Client: Which surface of this archaeal SUF system NifU family Fe-S cluster assembly protein does the nanobody cover?

The target is: MNQETHPSLVNPLILKNQIGEDLSETEEIYKENIIDHYKHPHNKGEIEHTTSHRELNTSCGDELTIYLNINNNIIENISFTGHGCAISQASVSMLTDKLKGMSVEQAQQISQEDILNLLGIPISYVRMKCALLSLKTVQGALC

The starting nanobody is: DVQLVESGGGLVQPGGSLRLSCAASESIFGPFLMAWYRQGPGEQRELVAVILSERLMRYADSVKGRFTISRDNAKNMVYLLMSNLRPEDTAVYYCNRLGGGPWGQGTQVTVSS

Co-folded model of the target and the binder:
């Protein structure tokens, strides 16, 4: 067996469908999307905000701060700052896109599965805290 | 739930052009990777195009250079501009997020030889 084989970054939810014959093409595209969000993050920077919240992932040192501008129970704008690995940075970049315009109630219903679906690739057990730091930070900001 | 409605299909001559539209429900957001698929008679549904960002798209080799995917996030719309159409492009065209989900009715494109 090849000792240099890396873990697959395949999302099982995406693979289970009538488009199964496109699995490696689909996986590569989601991986490219993560890299693009890491290199060109959406919504990065501090904005005028009604609330903010910071989380630190002590396992890898990743740090995120979420800034929310909430008006009439609607997230009118959202941004983040911080540092981290490609997965945590891409995750928050994607999540902030998803949350813009959402009601606070809807935002509070976002699940761990929703984050994994945005990433579109399987996340290793050891990388799971990095992937979910975005959600934890948003949940803290909405408390 | 996001609801997707495809439109803009029709009968067209070889070499012609069509612009397909995909309307998403009033979901306020979704950083979903949006894609066009197609399914010809007796064939499996295949990926045609994906839009990752305004500057990053992927296309099936069979349509590269002839098809252009785009999106308008303010209108919750995704488009497929098809140029230089060929009889083998005849199919029902579907939009969805990359990886699939509930499928709409699609829109029929027929390129008569």
């Amino acid at each position: 067996m090849n000792q240099e084989t890396h873990p697959s970054l395949v999302n099982p939810l995406i693979l289970k469908n009538q488009i199964g014959e496109d699995l490696s093409e689909t996986e590569e595209i989601y991986k490219e999307n993560i890299i693009d969000h890491y290199k060109h993050p959406h919504n990065k920077g501090e904005i005028e905000h009604t609330t903010s919240h910071r989380e630190l992932n002590t396992s890898c040192g990743d740090e995120l701060t979420i800034y929310l501008n909430i008006n009439n129970n609607i997230i009118e704008n959202i941004s983040f700052t911080g540092h981290g690995c490609a997965i945590s940075q891409a995750s928050v970049s994607m999540l902030t896109d998803k949350l813009k315009g959402m009601s606070v109630e809807q935002a509070q219903q976002i699940s761990q599965e929703d984050i994994l679906n945005l990433l579109g690739i399987p996340i290793s057990y050891v990388r799971m805290k990095c992937a979910l730091l975005s959600l934890k930070t948003v949940q803290g900001a909405l408390c | 739930d996001v609801q997707l409605v495809e439109s803009g299909g029709g009968l067209v001559q070889p070499g012609g052009s069509l612009r397909l539209s995909c309307a998403a429900s009033e979901s306020i957001f979704g950083p979903f990777l949006m894609a066009w698929y197609r399914q010809g008679p007796g064939e499996q549904r295949e990926l045609v195009a994906v839009i990752l960002s305004e500057r990053l798209m992927r296309y099936a080799d069979s349509v590269k250079g002839r098809f252009t995917i785009s999106r308008d996030n303010a209108k919750n719309m995704v488009y497929l501009l098809m140029s230089n159409l060929r009889p083998e492009d005849t199919a029902v065209y579907y939009c969805n997020r990359l990886g699939g989900g509930p499928w709409g009715q699609g829109t029929q494109v027929t390129v008569s030889s």

Consultant: A mostly helical one. Binder L33, V50, L52 and L98 cover target T26, I29, Y30, E32 and N33, while binder P31 and F32 lie against target L118. Numbering is sequential along each chain, without an antibody scheme. All structures and binding outcomes here are computed, not measured.

Client: Binder L52 rests on target I29, E32 and N33. What does L52D do?

Consultant: It is predicted to be damaging. The nanobody shifts, and the aspartate sits near target D36. Lost nonpolar packing and repulsion between like charges probably both contribute.

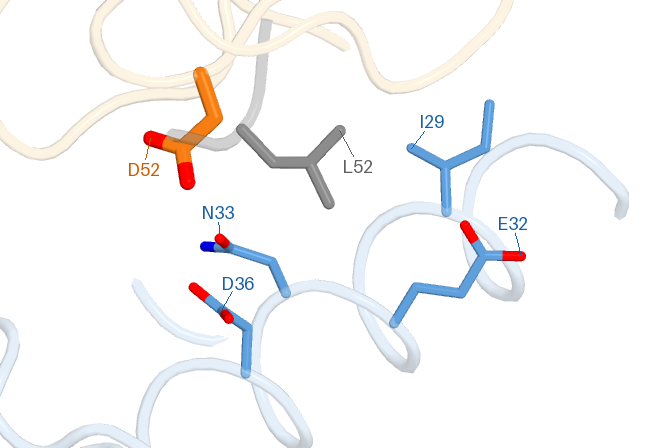
L52D beside target I29, E32, N33 and D36, with the old side chain gray, the new orange and the target residues blue. The close-ups each come from a single predicted structure, whose polar contacts are dashed; a bond that most other predictions lack is treated as absent in the text.

Client: Binder F29, in CDR1, has no consistent target contact. How about F29L?

Consultant: Predicted affinity is essentially unchanged. Leucine finds no steady partner either, and the parent, the best design so far, stays.

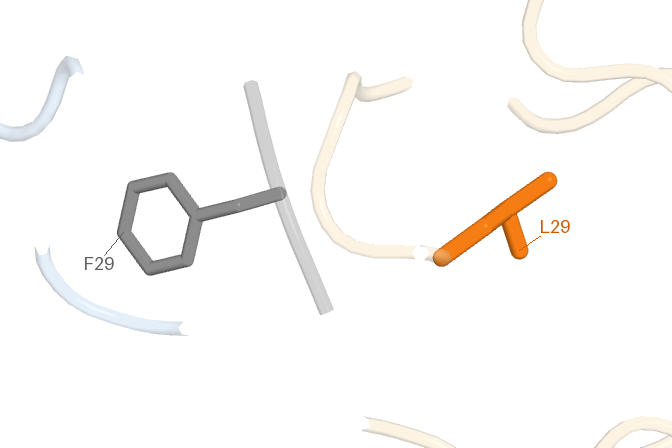
F29L, with the old binder overlaid on the new pose and no target residue close enough to draw.

Client: And F29Q at that same unengaged position?

Consultant: It is predicted to be tolerated but is not kept. The pose moves and glutamine grazes target K100, apparently too lightly to matter.

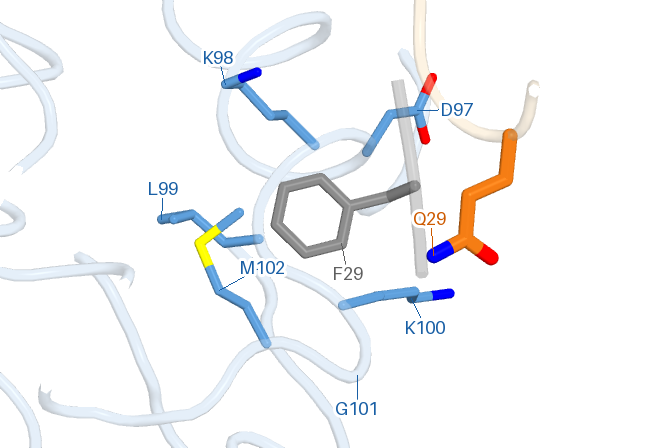
F29Q with target residues D97 through M102.

Client: The next round combines L33P, M57F and G101E. Of those binder residues, only L33 engages the target, at Y30 and N33. What happens?

Consultant: The combination is expected to enhance affinity and becomes the parent. In a shifted pose, proline keeps both contacts, while the other two still lack steady ones. Proline may stiffen CDR1, but no single substitution can take the credit.

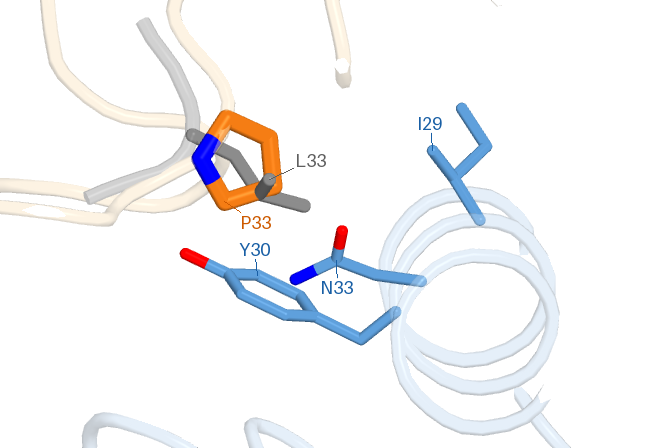
L33P with target I29, Y30 and N33.

Client: What if P33I replaces that proline against target Y30 and N33?

Consultant: Predicted affinity is much lower. Isoleucine touches the same residues, so the contacts don't explain it. Its branching near the backbone may suit the loop poorly.

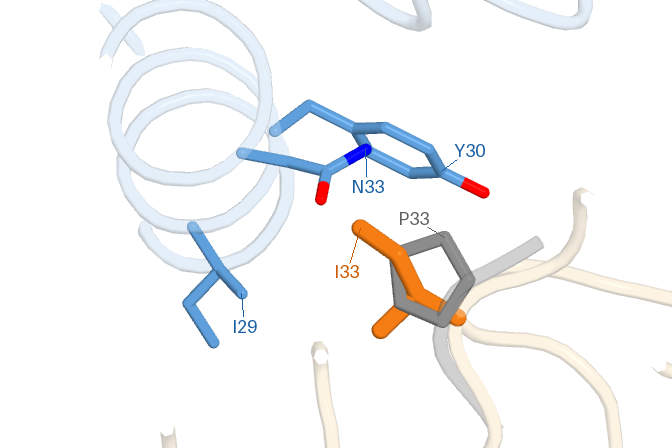
P33I with target I29, Y30 and N33.

Client: Binder R58, in CDR2, forms a salt bridge with target E32. How does R58N fare?

Consultant: It is predicted to destabilize the complex. The pose changes and asparagine only brushes target N2, probably too little to replace the charge pair.

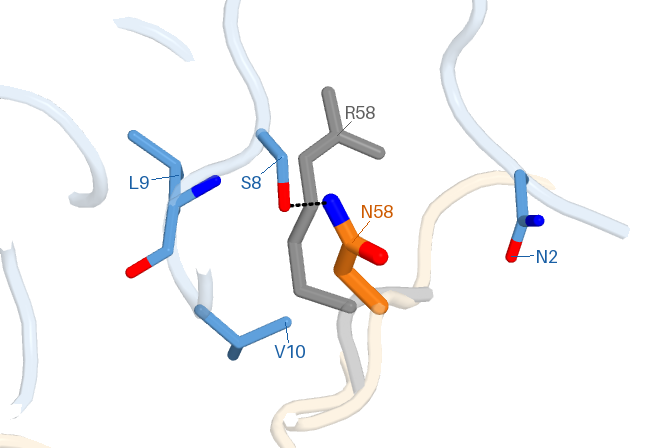
R58N with target N2, S8, L9 and V10, the old binder overlaid on the new pose.

Client: What about F32M, L52S and L98F together? In the parent, F32 meets target N117 and L118, and L52 meets I29, E32 and N33. Binder L98 covers T26, I29 and Y30, with a backbone hydrogen bond to Y30.

Consultant: This variant is predicted to bind far worse. In a rearranged pose, methionine meets target Y30 and L118, serine only skims I29 and N33, and phenylalanine keeps leucine's contacts except the packing against Y30. Thinner coverage of the helix may be responsible, though the substitutions can't be separated.

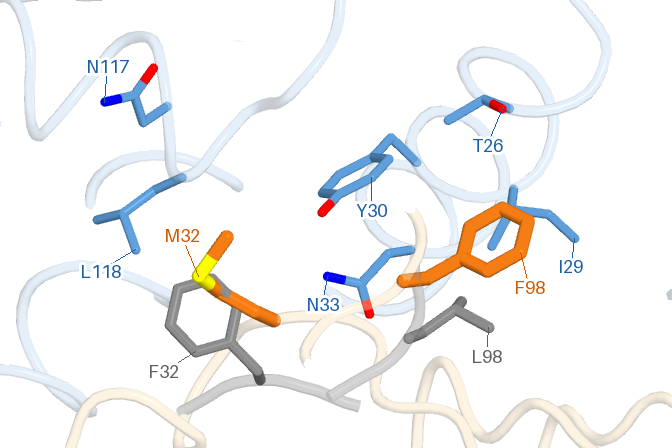
L98F and F32M with target T26, I29, Y30, N33, N117 and L118.

Client: And P33V, G99P and G100A? Binder P33 sits on target Y30 and N33, G99 grazes target T26, and G100 has no regular partner.

Consultant: Together they are predicted to be severely damaging. No reliable pose emerges, so the new contacts are unknown. Altered backbone preferences in CDR1 or CDR3 are a possible cause.

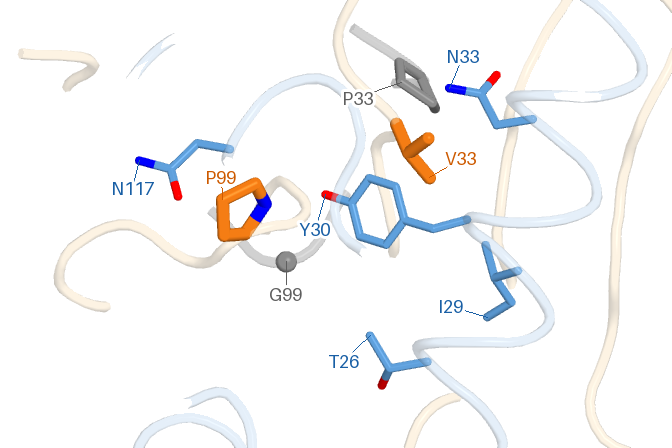
P33V and G99P with target T26, I29, Y30, N33 and N117.

Client: R58Y replaces the arginine paired with target E32. What follows?

Consultant: It is predicted to bind about equally well, and the parent stays. After a shift, tyrosine lies against target M1 and I29 and hydrogen-bonds to E25, which plausibly compensates for the salt bridge as asparagine does not.

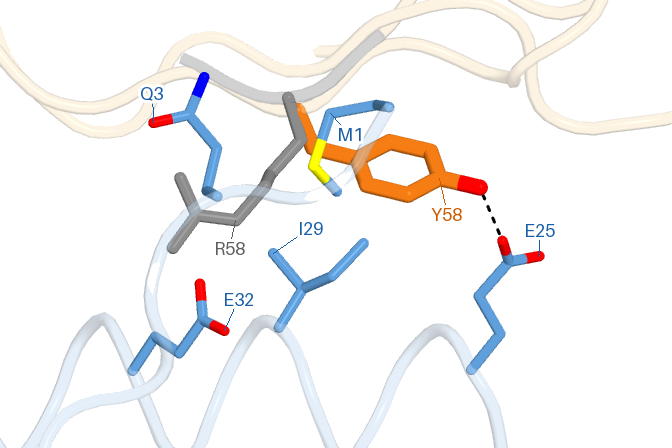
R58Y with target M1, Q3, E25, I29 and E32.

Client: Binder R97, in CDR3, just reaches target N117. What about R97K?

Consultant: The swap is predicted to be tolerated, without being adopted. Lysine has no lasting contact, suggesting that the original touch contributes little.

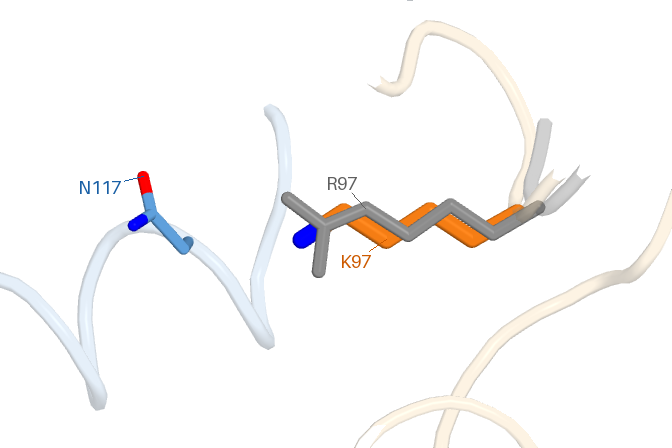
R97K with target N117.

Client: How does P33H do, where proline meets target Y30 and N33?

Consultant: It is expected to reduce affinity sharply. The binder can't be placed with confidence, so a poor fit for the larger, polar ring is only a guess.

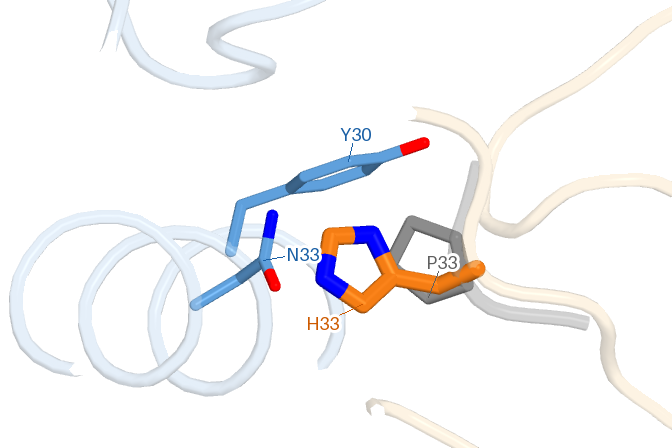
P33H with target Y30 and N33.

Client: And G99T, at the binder glycine that brushes target T26?

Consultant: It is predicted to destabilize the complex greatly. Threonine grazes target Y30 in a shifted pose. Despite new contacts elsewhere, binder L98 loses its packing with target T26 and Y30 and its backbone hydrogen bond. Glycine probably permits a loop shape that seats its neighbor.

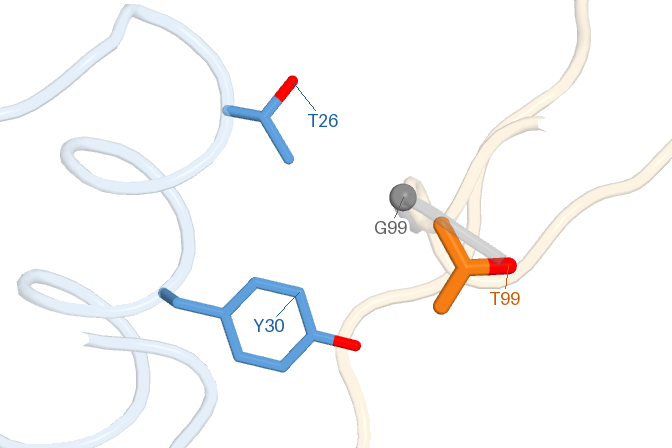
G99T with target T26 and Y30.

Client: Binder P31, in CDR1, leans on target K98 and L118. What does P31V do?

Consultant: It is predicted to be advantageous and is carried forward. Valine retains only the K98 contact, so added packing doesn't explain the gain. Releasing proline's backbone constraint might help.

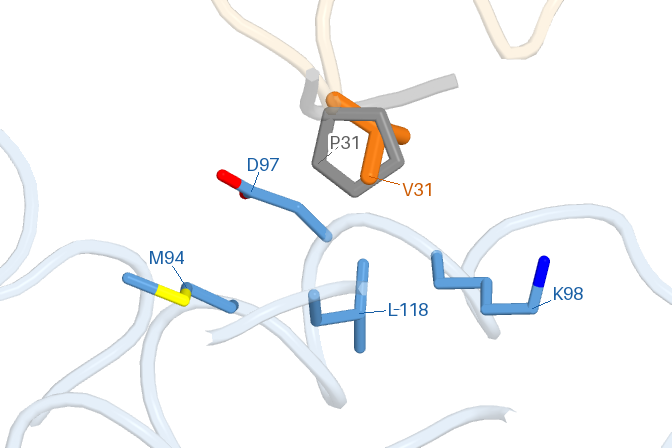
P31V with target M94, D97, K98 and L118.

Client: Binder F29 still has no steady partner. What about F29V?

Consultant: Predicted affinity is higher, making this the parent. Valine has no steady contact either, so any effect is presumably indirect. The neutral leucine and glutamine results come from an earlier parent, which limits comparison.

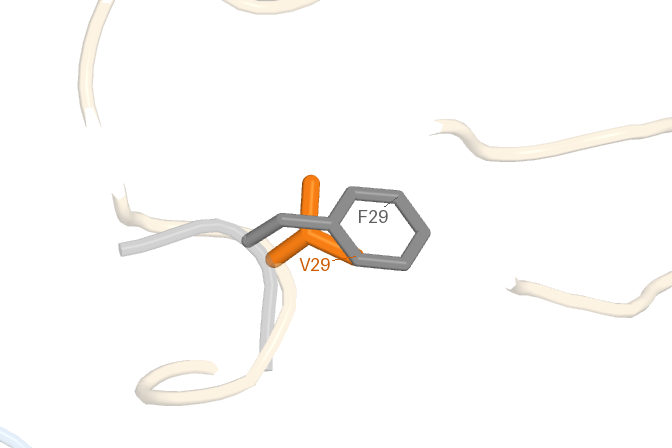
F29V, with no target residue near enough to draw.

Client: And L52F, where leucine covers target I29, E32 and N33?

Consultant: The design is predicted to bind much worse, although phenylalanine meets the same residues. Taken with L52D, this suggests that the site needs leucine's size and shape as well as its nonpolar character.

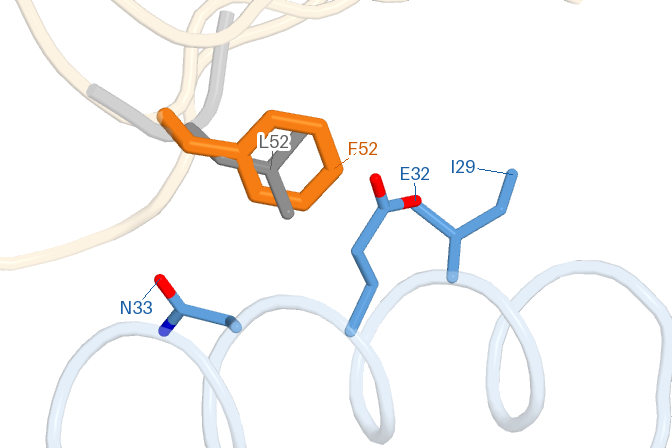
L52F with target I29, E32 and N33.

Client: Binder L98 lies across target T26, I29 and Y30, with its backbone bond to Y30. How does L98Q fare?

Consultant: It is expected to reduce affinity. Glutamine preserves those contacts and adds a hydrogen bond to target T26, but that may not repay the cost of taking a polar amide out of water.

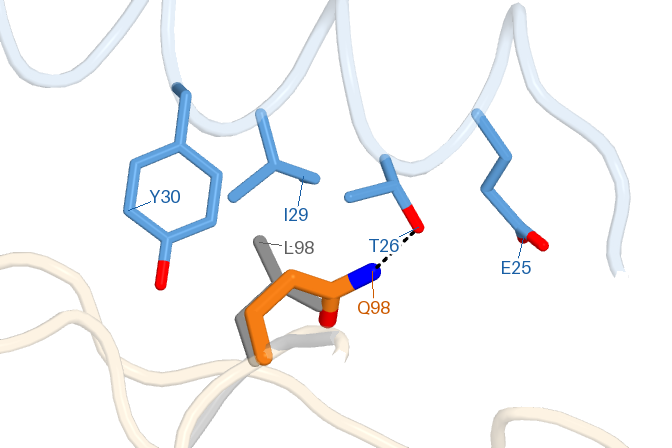
L98Q with target E25, T26, I29 and Y30, the old binder overlaid on the new pose.

Client: What about P33D, R55A and R58L? Binder P33 touches target Y30 and N33, R55 rests on target H40, and R58 pairs with target E32.

Consultant: Predicted affinity is far lower, with no trustworthy pose to inspect. Removing two positive charges and adding a negative one plausibly suits this acidic helix badly, though losing proline could suffice.

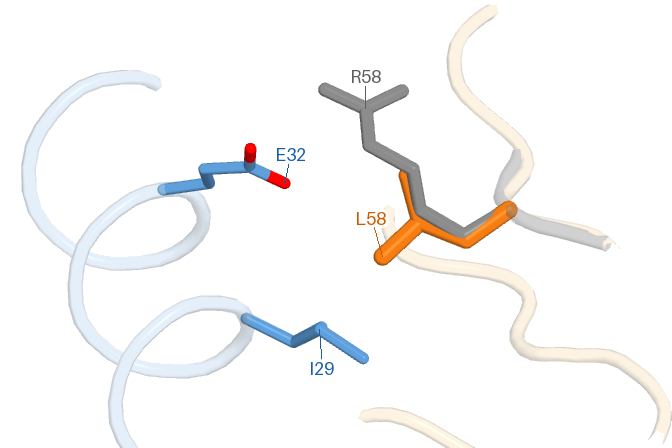
R58L with target I29 and E32, the variant overlaid on the earlier design's pose.

Client: And a round with F32W, P33L and R58S? Binder F32 sits on target L118, P33 on Y30 and N33, and R58 bridges to E32.

Consultant: The set is predicted to be damaging. Tryptophan has no stable contact, leucine keeps proline's partners, and serine touches target I29 with no salt bridge. Either lost interaction could matter, as could removing proline.

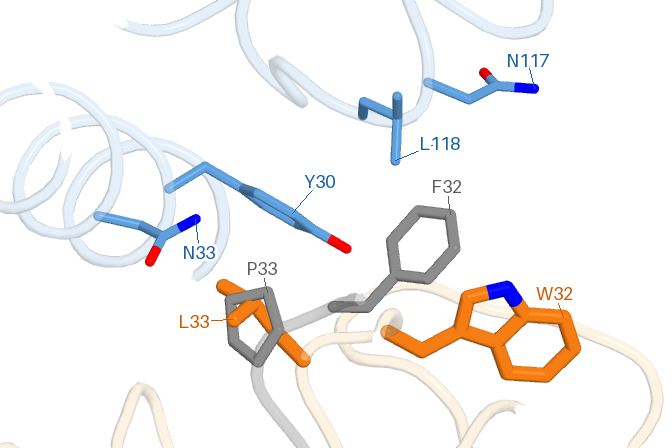
P33L and F32W with target Y30, N33, N117 and L118.

Client: Which design is best overall?

Consultant: The one carrying F29V, P31V, L33P, M57F and G101E. It is predicted to bind far better than the start, with a confidently modelled interface.

Its sequence is: DVQLVESGGGLVQPGGSLRLSCAASESIVGVFPMAWYRQGPGEQRELVAVILSERLFRYADSVKGRFTISRDNAKNMVYLLMSNLRPEDTAVYYCNRLGGEPWGQGTQVTVSS

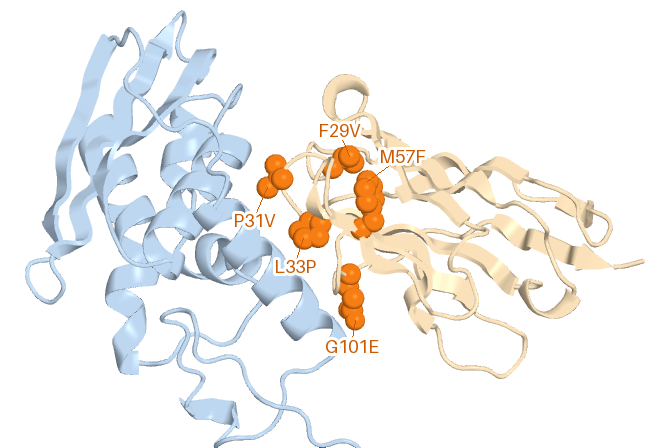
The final complex, with the target pale blue, the binder pale orange and side chains that differ from the start as orange spheres.

Client: So what does this target want from a binder?

Consultant: The predictions favor nonpolar side chains of modest size over target T26, I29, Y30 and N33: binder P33, V50, L52 and L98, with G99 apparently positioning L98. Binder position 58 does best with arginine pairing with target E32 or tyrosine reaching E25. At the edge, the favored design puts V31 on target K98 and F32 on L118, while binder V29 seems to help indirectly.

They argue against isoleucine or histidine at binder position 33, aspartate or phenylalanine at 52, asparagine at 58, glutamine at 98, and replacing G99. Keeping the same contacts, or even adding a hydrogen bond, does not guarantee that predicted affinity holds.